A methionine lies among leucines on the surface of a STAS/SEC14 domain-containing protein from Anaerolineae, forming a greasy patch beside a long helix studded with glutamates. That patch and helix were the target site for a helical minibinder of 66 residues. Every structure and every verdict on binding below came from prediction, and none was measured.

Target sequence: MATIRIESQVTPDALLQAVGQLSAADLERVVAQVLRLQAQHKAASLSSRETELLLKINQGVPAAANARYQSLQSKRQAEQLTAEERRELSRLINQREKLQAQRLESLAELARLRNMTLRGVMKQLGIQSPGYA

Starting binder sequence: MRERIERKASYAFRAYLKLYDIEEANEDSFDEAAELYQFFFGGDFSEEEYELFRELFLELVEKARR

Folding the sequences together gives this model.
């Protein structure tokens, strides 16, 4: 006996109606498969999301921008900044703060996914409290 | 000063939403979130800056609950 597959768009209500006509044994089989699919989706989703979060957490300030920031900070301490350089340093400070905020968001989400405190996740990853603005 | 504190409150609020549900927000949640943010970014707020930060953070919480 050959099985013919028919591809159609099925609404959830139509699916529930069809499931309601199954025998008890067939219903149990369908429920088991749905739960299996749900578990597979959750596992894949969590693994993918955790990977995305780890990549974001390890994302650093571009090396050139960091070098420029350090140079301008040295000039600021020596009181040698021009007006243009003050504006540039301000933009770099804002960029660093924004990246730190994004890092905090990613760490917070990872902590929730792992059912850990934020401090616990930071310790697990070897991240020290950032003291820079 | 106000613009800087508004930005920091916004960042703290975004991180807070990743840790907690908005329905759980209250005075105790604010204190915890503010301490976390000060720890993470360095706690340089004066008492006046801290009160402004708290006010702005609670406004964001109230808006999100609507």
């Amino acid at each position: 006996m050959a099985t013919i597959r028919i591809e159609s768009q099925v609404t959830p209500d139509a699916l529930l109606q069809a499931v309601g006509q199954l025998s008890a044994a067939d219903l149990e089989r369908v429920v088991a498969q749905v739960l299996r699919l749900q578990a597979q989706h959750k596992a894949a989703s969590l693994s993918s999301r955790e990977t995305e979060l780890l990549l974001k957490i390890n994302q650093g300030v571009p090396a050139a921008a960091n070098a420029r920031y350090q140079s301008l900070q040295s000039k600021r301490q020596a009181e040698q900044l021009t007006a243009e350089e003050r504006r540039e340093l301000s933009r770099l400070i804002n960029q660093r703060e924004k990246l730190q905020a994004q890092r905090l968001e990613s760490l917070a989400e990872l902590a929730r996914l792992r059912n850990m405190t934020l401090r616990g996740v930071m310790k697990q990853l070897g991240i020290q409290s950032p003291g820079y603005a | 000063m106000r613009e800087r504190i508004e930005r920091k409150a916004s960042y703290a609020f975004r991180a807070y939403l990743k840790l907690y549900d908005i329905e759980e927000a209250n005075e105790d949640s604010f204190d915890e979130a503010a301490e976390l943010y000060q720890f993470f970014f360095g706690g340089d707020f004066s008492e006046e800056e801290y009160e402004l930060f708290r006010e702005l953070f609670l406004e964001l919480v109230e808006k999100a609950r609507r």

In the starting model, the binder's first helix ran along the target's long helix. Its Arg7 and Lys8 formed salt bridges with the target's Glu97, while Tyr11, Arg14, Ala15, Lys18 and Leu19 lined the helical surface, and Asp21, in the next loop, paired with the target's Arg112. The binder's second helix brought Leu36, Phe39, Phe40 and Phe41 to the region around the target's Leu104, Leu118 and Met122. Each variant carried a single mutation and was compared with the current lead, the best design up to that point.

K18N was expected to be a weaker binder than the starting design. The binder's Lys18, in the first helix, had rested against the target's Ala108 and Glu109 and formed a salt bridge with the glutamate, though it also lay near the like-charged Arg49. With asparagine there, the binder could not be placed reliably on the target. A short, neutral amide would remove any repulsion from Arg49, but the salt bridge it gave up was probably worth more.

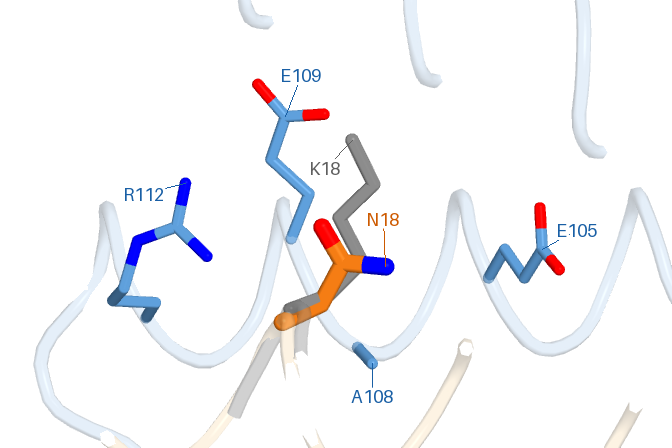
K18N is shown with the target's Glu105, Ala108, Glu109 and Arg112, with the old side chain in gray, the new one in orange and target residues in blue. The close-ups each come from a single predicted structure, whose polar contacts are dashed; a bond that most other predictions lack is treated as absent in the text.

Y37R, in the second helix, also gave a weaker predicted binder. The binder's Tyr37 had only grazed the target's Glu97, so an arginine might have offered that acid a new partner. Instead, the model settled on no dependable arrangement of the complex. So faint an original contact does not explain the loss, although the ring may have helped support the binder's own helices.

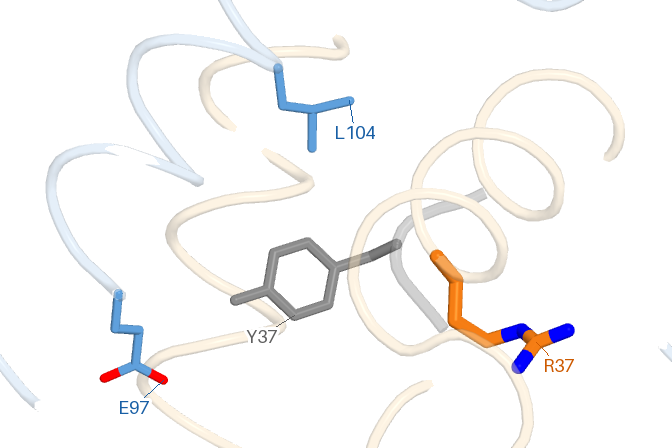
Y37R is shown with the target's Glu97 and Leu104.

With Y11M, the expectation was again a weaker binder. Tyr11, in the binder's first helix, had laid its ring against the target's Glu97 and Ala101, and the methionine variant had no trustworthy bound structure. An alanine on a helix leaves a shallow space that a broad side chain can cover. Methionine is hydrophobic but thin and flexible, and may have been a poor substitute for a rigid ring.

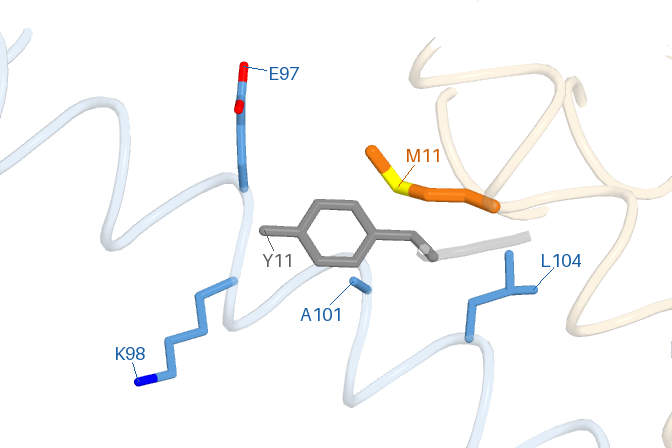
Y11M is shown with the target's Glu97, Lys98, Ala101 and Leu104.

K18Y was predicted to be a weaker binder as well. Tyrosine has the bulk to cover the target's Ala108 and a hydroxyl that can donate a hydrogen bond, but it cannot reproduce the lysine's salt bridge with Glu109. Where this variant would sit on the target remained uncertain, which suggested that size and polarity did not make up for charge.

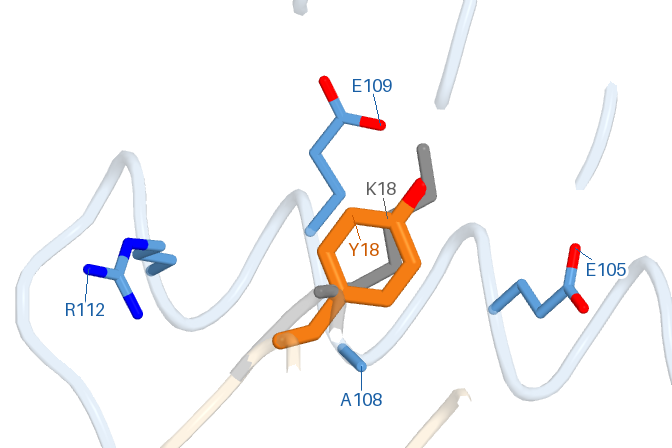
K18Y is shown with the target's Glu105, Ala108, Glu109 and Arg112.

A weaker binder was also the forecast for K18L. Leucine favors helices and can mimic the hydrocarbon stem of lysine, the part suited to lying against the target's Ala108. It offers nothing to the carboxylate of Glu109, however, and no convincing complex emerged. The starting design remained the current lead.

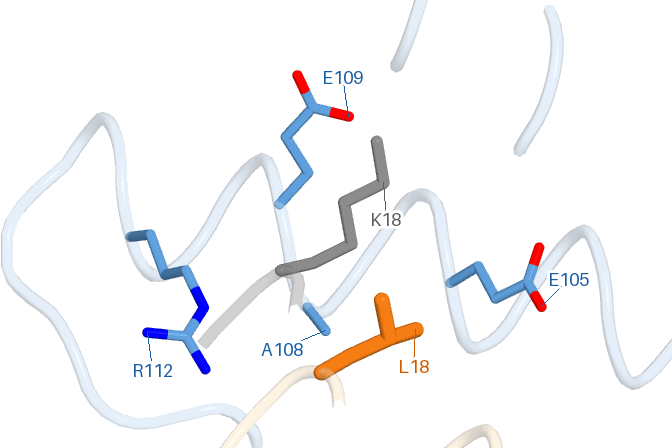
K18L is shown with the target's Glu105, Ala108, Glu109 and Arg112.

R7K was expected to bind about as well as the current lead. Near the beginning of the binder's first helix, Arg7 had formed a salt bridge with the target's Glu97, and lysine formed it too. Either long, positive side chain apparently served. With no advantage to the exchange, the arginine stayed.

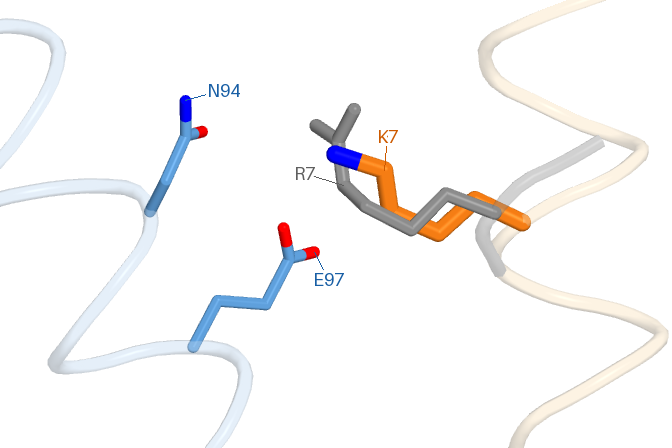
R7K is shown with the target's Asn94 and Glu97.

F39Y left predicted binding essentially unchanged. Phe39, in the binder's second helix, had touched the target's Arg119, Met122 and Ser129, with a backbone hydrogen bond to the serine. Tyrosine kept that bond and the packing against Met122 and Ser129, but no longer touched Arg119. Its added hydroxyl found no evident partner, and the mutation was not kept.

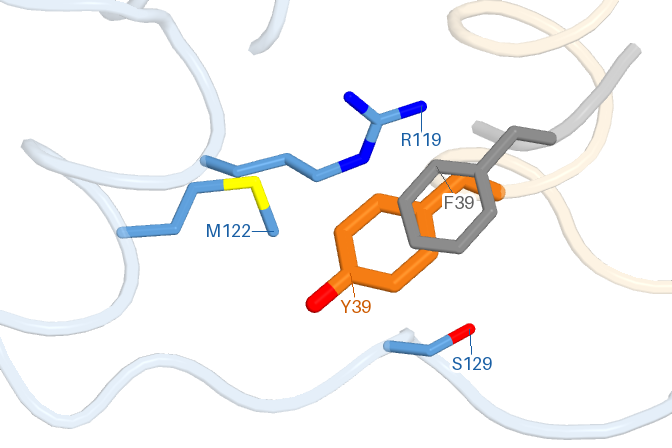
F39Y is shown with the target's Arg119, Met122 and Ser129.

K18A was expected to make a weaker binder. Cutting the binder's lysine back to a methyl group removed both the charge that paired with the target's Glu109 and the stem that lay against Ala108, and the binder's placement became unreliable. Since alanine is small and comfortable in a helix, crowding was an unlikely cause. The missing interactions were the simpler explanation.

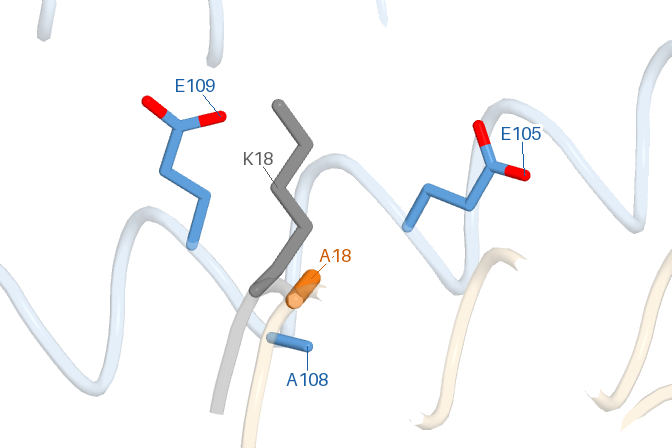
K18A is shown with the target's Glu105, Ala108 and Glu109.

F39L was expected to be a stronger binder, and it became the current lead. Where the binder's phenylalanine had lain against the target's Arg119, Met122 and Ser129, leucine nestled against Leu118 and Met122, while the backbone hydrogen bond to Ser129 survived. A compact, branched side chain seemed to fit this aliphatic patch better than the ring of either phenylalanine or tyrosine. Hydrophobic packing depends on matching shapes, so a smaller residue can be the better choice.

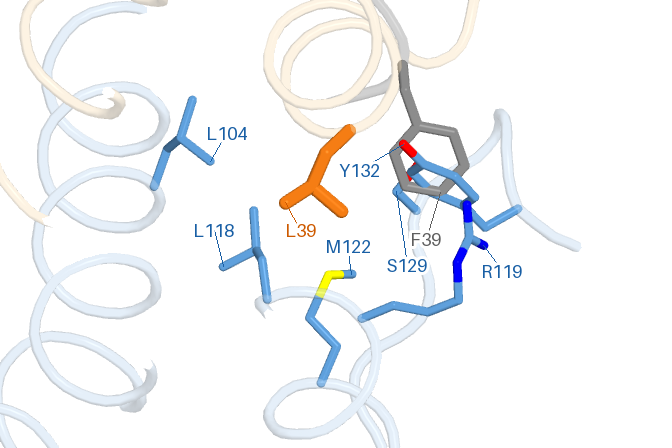
F39L is shown with the target's Leu104, Leu118, Arg119, Met122, Ser129 and Tyr132.

Adding F40Y produced a stronger predicted binder still, making F39L/F40Y the current lead. In the F39L model, the binder's Phe40 had touched the target's Gln100, Ala101 and Leu104. Tyrosine formed hydrogen bonds with Gln100 and Arg103 and packed against both, as well as Leu104, Leu107, Met122 and Pro130, and it made a backbone hydrogen bond to Ser129. Phenylalanine had reached much of this pocket in the starting design, so the clearest novelty was the hydrogen bonding. The pocket combines greasy walls with polar groups, and tyrosine could apparently satisfy both. The same hydroxyl had brought no gain one position earlier, where it lacked a partner.

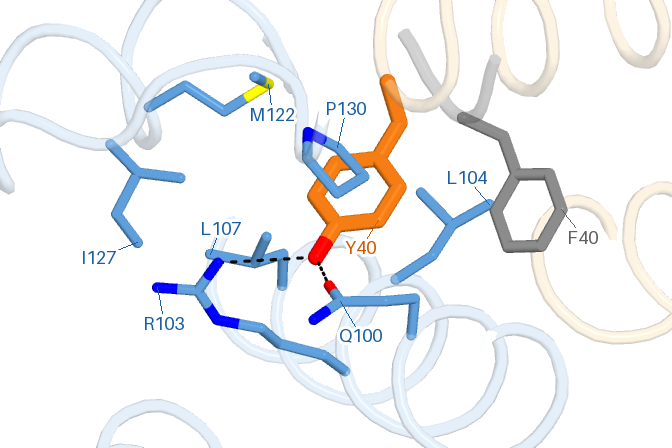
F40Y is shown with the target's Gln100, Arg103, Leu104, Leu107, Met122, Ile127 and Pro130.

Y11L, made on this lead, was expected to be a much weaker binder. The binder's tyrosine had still been covering the target's Glu97 and Ala101, and with leucine the prediction no longer gave a credible binding mode. As with methionine, hydrophobicity alone seemed insufficient on this stretch of target helix, which may need the reach and flat face of tyrosine.

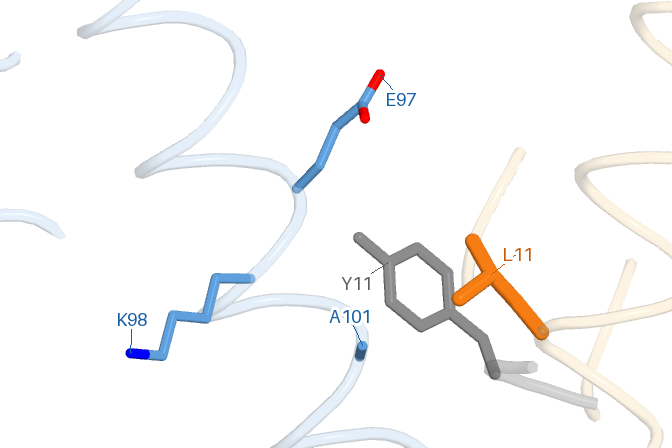
Y11L is shown with the target's Glu97, Lys98 and Ala101.

For L39W, the prediction was a far weaker binder. In the current lead, the binder's Leu39 touched the target's Leu118, Arg119 and Met122. Tryptophan retained only Met122 among these, although it made a backbone hydrogen bond to Ser129. Elsewhere, the binder's Tyr40 lost its hydrogen bond and packing with the target's Arg103, and its Leu19 lost contact with Arg112. The large indole probably could not settle where leucine had, and shifted the binder enough to disturb other positions.

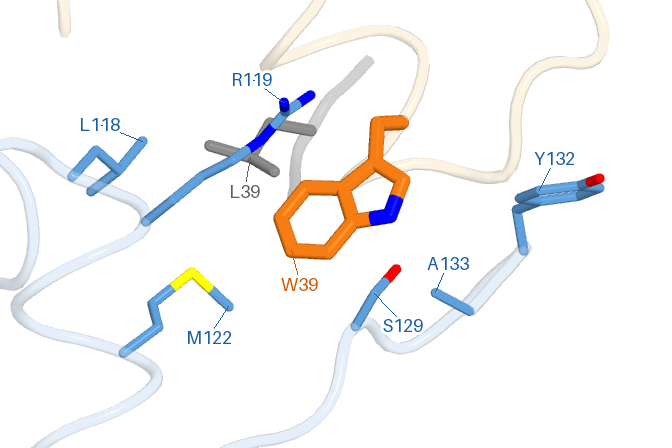
L39W is shown with the target's Leu118, Arg119, Met122, Ser129, Tyr132 and Ala133.

Y11F came out as a weaker predicted binder. Phenylalanine preserved the ring's packing against the target's Glu97 and Ala101, and the binder's Phe41 even picked up a contact with the target's Ala133. These contacts did not account for the decline. Because only a hydroxyl had been removed, that group presumably mattered, perhaps by suiting the charged surroundings, though no specific hydrogen bond was identified for it.

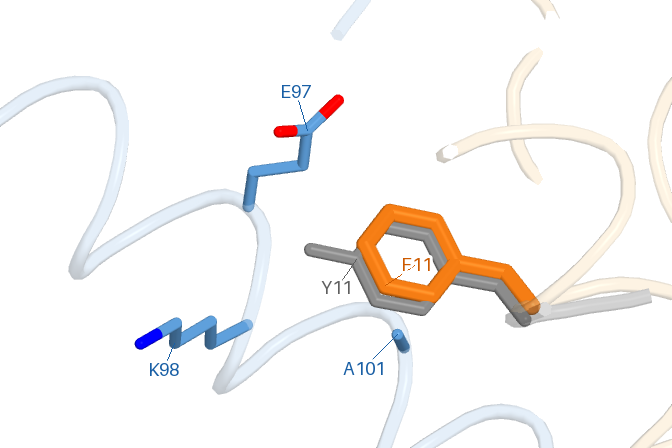
Y11F is shown with the target's Glu97, Lys98 and Ala101.

K18Y, now tested in the F39L/F40Y background, was expected to be a much weaker binder than that lead. This time the contacts could be read: tyrosine still touched the target's Ala108 and Glu109, but the salt bridge and the lysine's contact with Glu105 were gone. The binder also lost the packing of Leu19 against Arg112 and of Leu39 against Met122, along with the hydrogen bond from Tyr40 to Arg103. Every replacement tried for Lys18 was neutral and fared worse, consistent with its charge helping to hold the whole binder in register.

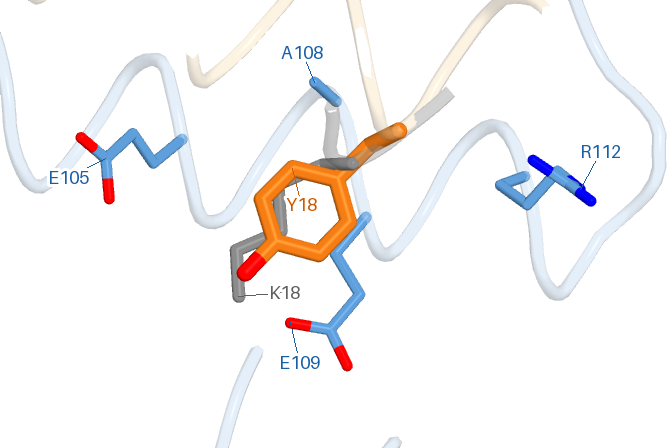
K18Y is shown with the target's Glu105, Ala108, Glu109 and Arg112.

G43I was expected to be a stronger binder, and F39L/F40Y/G43I became the current lead. Position 43 lay in the loop after the binder's second helix, and neither glycine nor isoleucine made lasting contact with the target. The changes appeared along the first helix, where Arg7 gained a hydrogen bond to the target's Asn94, Lys8 recovered its salt bridge with Glu97, and Tyr11 reached Lys98. Isoleucine restricts a backbone far more than glycine does, so it may have steadied the loop and the seating of the helices, but that indirect route is only an inference.

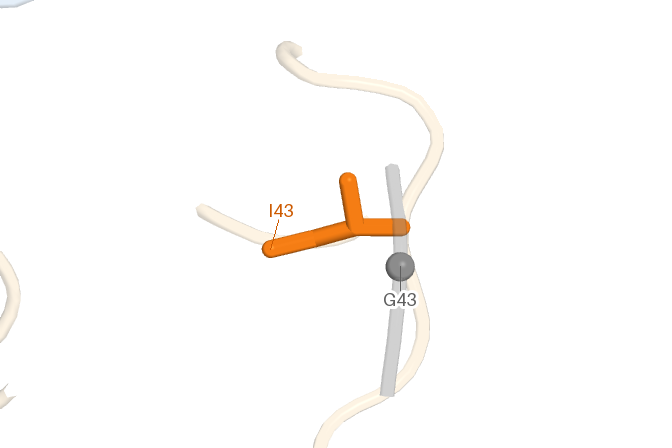
G43I is shown, with no target residue close enough to be drawn.

With L60E, a far weaker binder was expected. Position 60, in the binder's third helix, had no persistent contact with the target as either leucine or glutamate. The binder's Arg14 gained a salt bridge with the target's Glu105, so the interface offered no explanation for the decline. The leucine may have helped hold the binder's helices together, a role poorly suited to a charged side chain. The mutation was discarded.

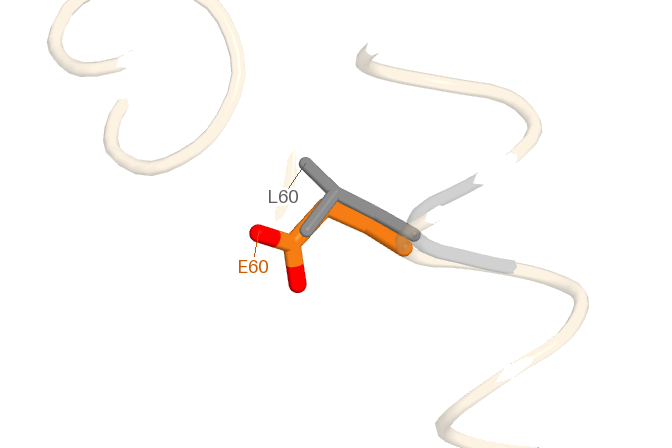
L60E is shown, with no target residue close enough to be drawn.

The best design overall was F39L/F40Y/G43I, expected to be a much stronger binder than the starting design, with a confidently modelled interface.

Final binder sequence: MRERIERKASYAFRAYLKLYDIEEANEDSFDEAAELYQLYFGIDFSEEEYELFRELFLELVEKARR

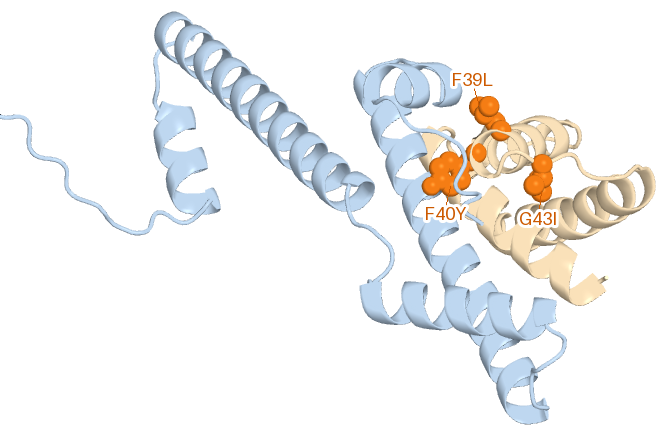
The whole final complex is shown with the target in pale blue, the binder in pale orange and the side chains that differ from the start as orange spheres.

Against this target, the predictions favored a binder that matched both the acidic helix and the neighboring hydrophobic patch. Along the helix, they favored a positive side chain at binder position 7, either arginine or lysine, for the target's Glu97, and lysine at 18 for Glu109. Between these, tyrosine at 11 was preferred for covering Glu97 and Ala101. At the patch, they favored a compact aliphatic residue at 39 beside the target's Leu118, and tyrosine at 40 to pack against Leu104, Leu107 and Met122 while hydrogen bonding to Gln100 and Arg103. Away from the interface, isoleucine was preferred to glycine at 43. The changes to avoid, by the same predictions, were neutral residues at 18, methionine, leucine or phenylalanine at 11, tryptophan at 39, arginine in place of Tyr37 and glutamate in place of Leu60.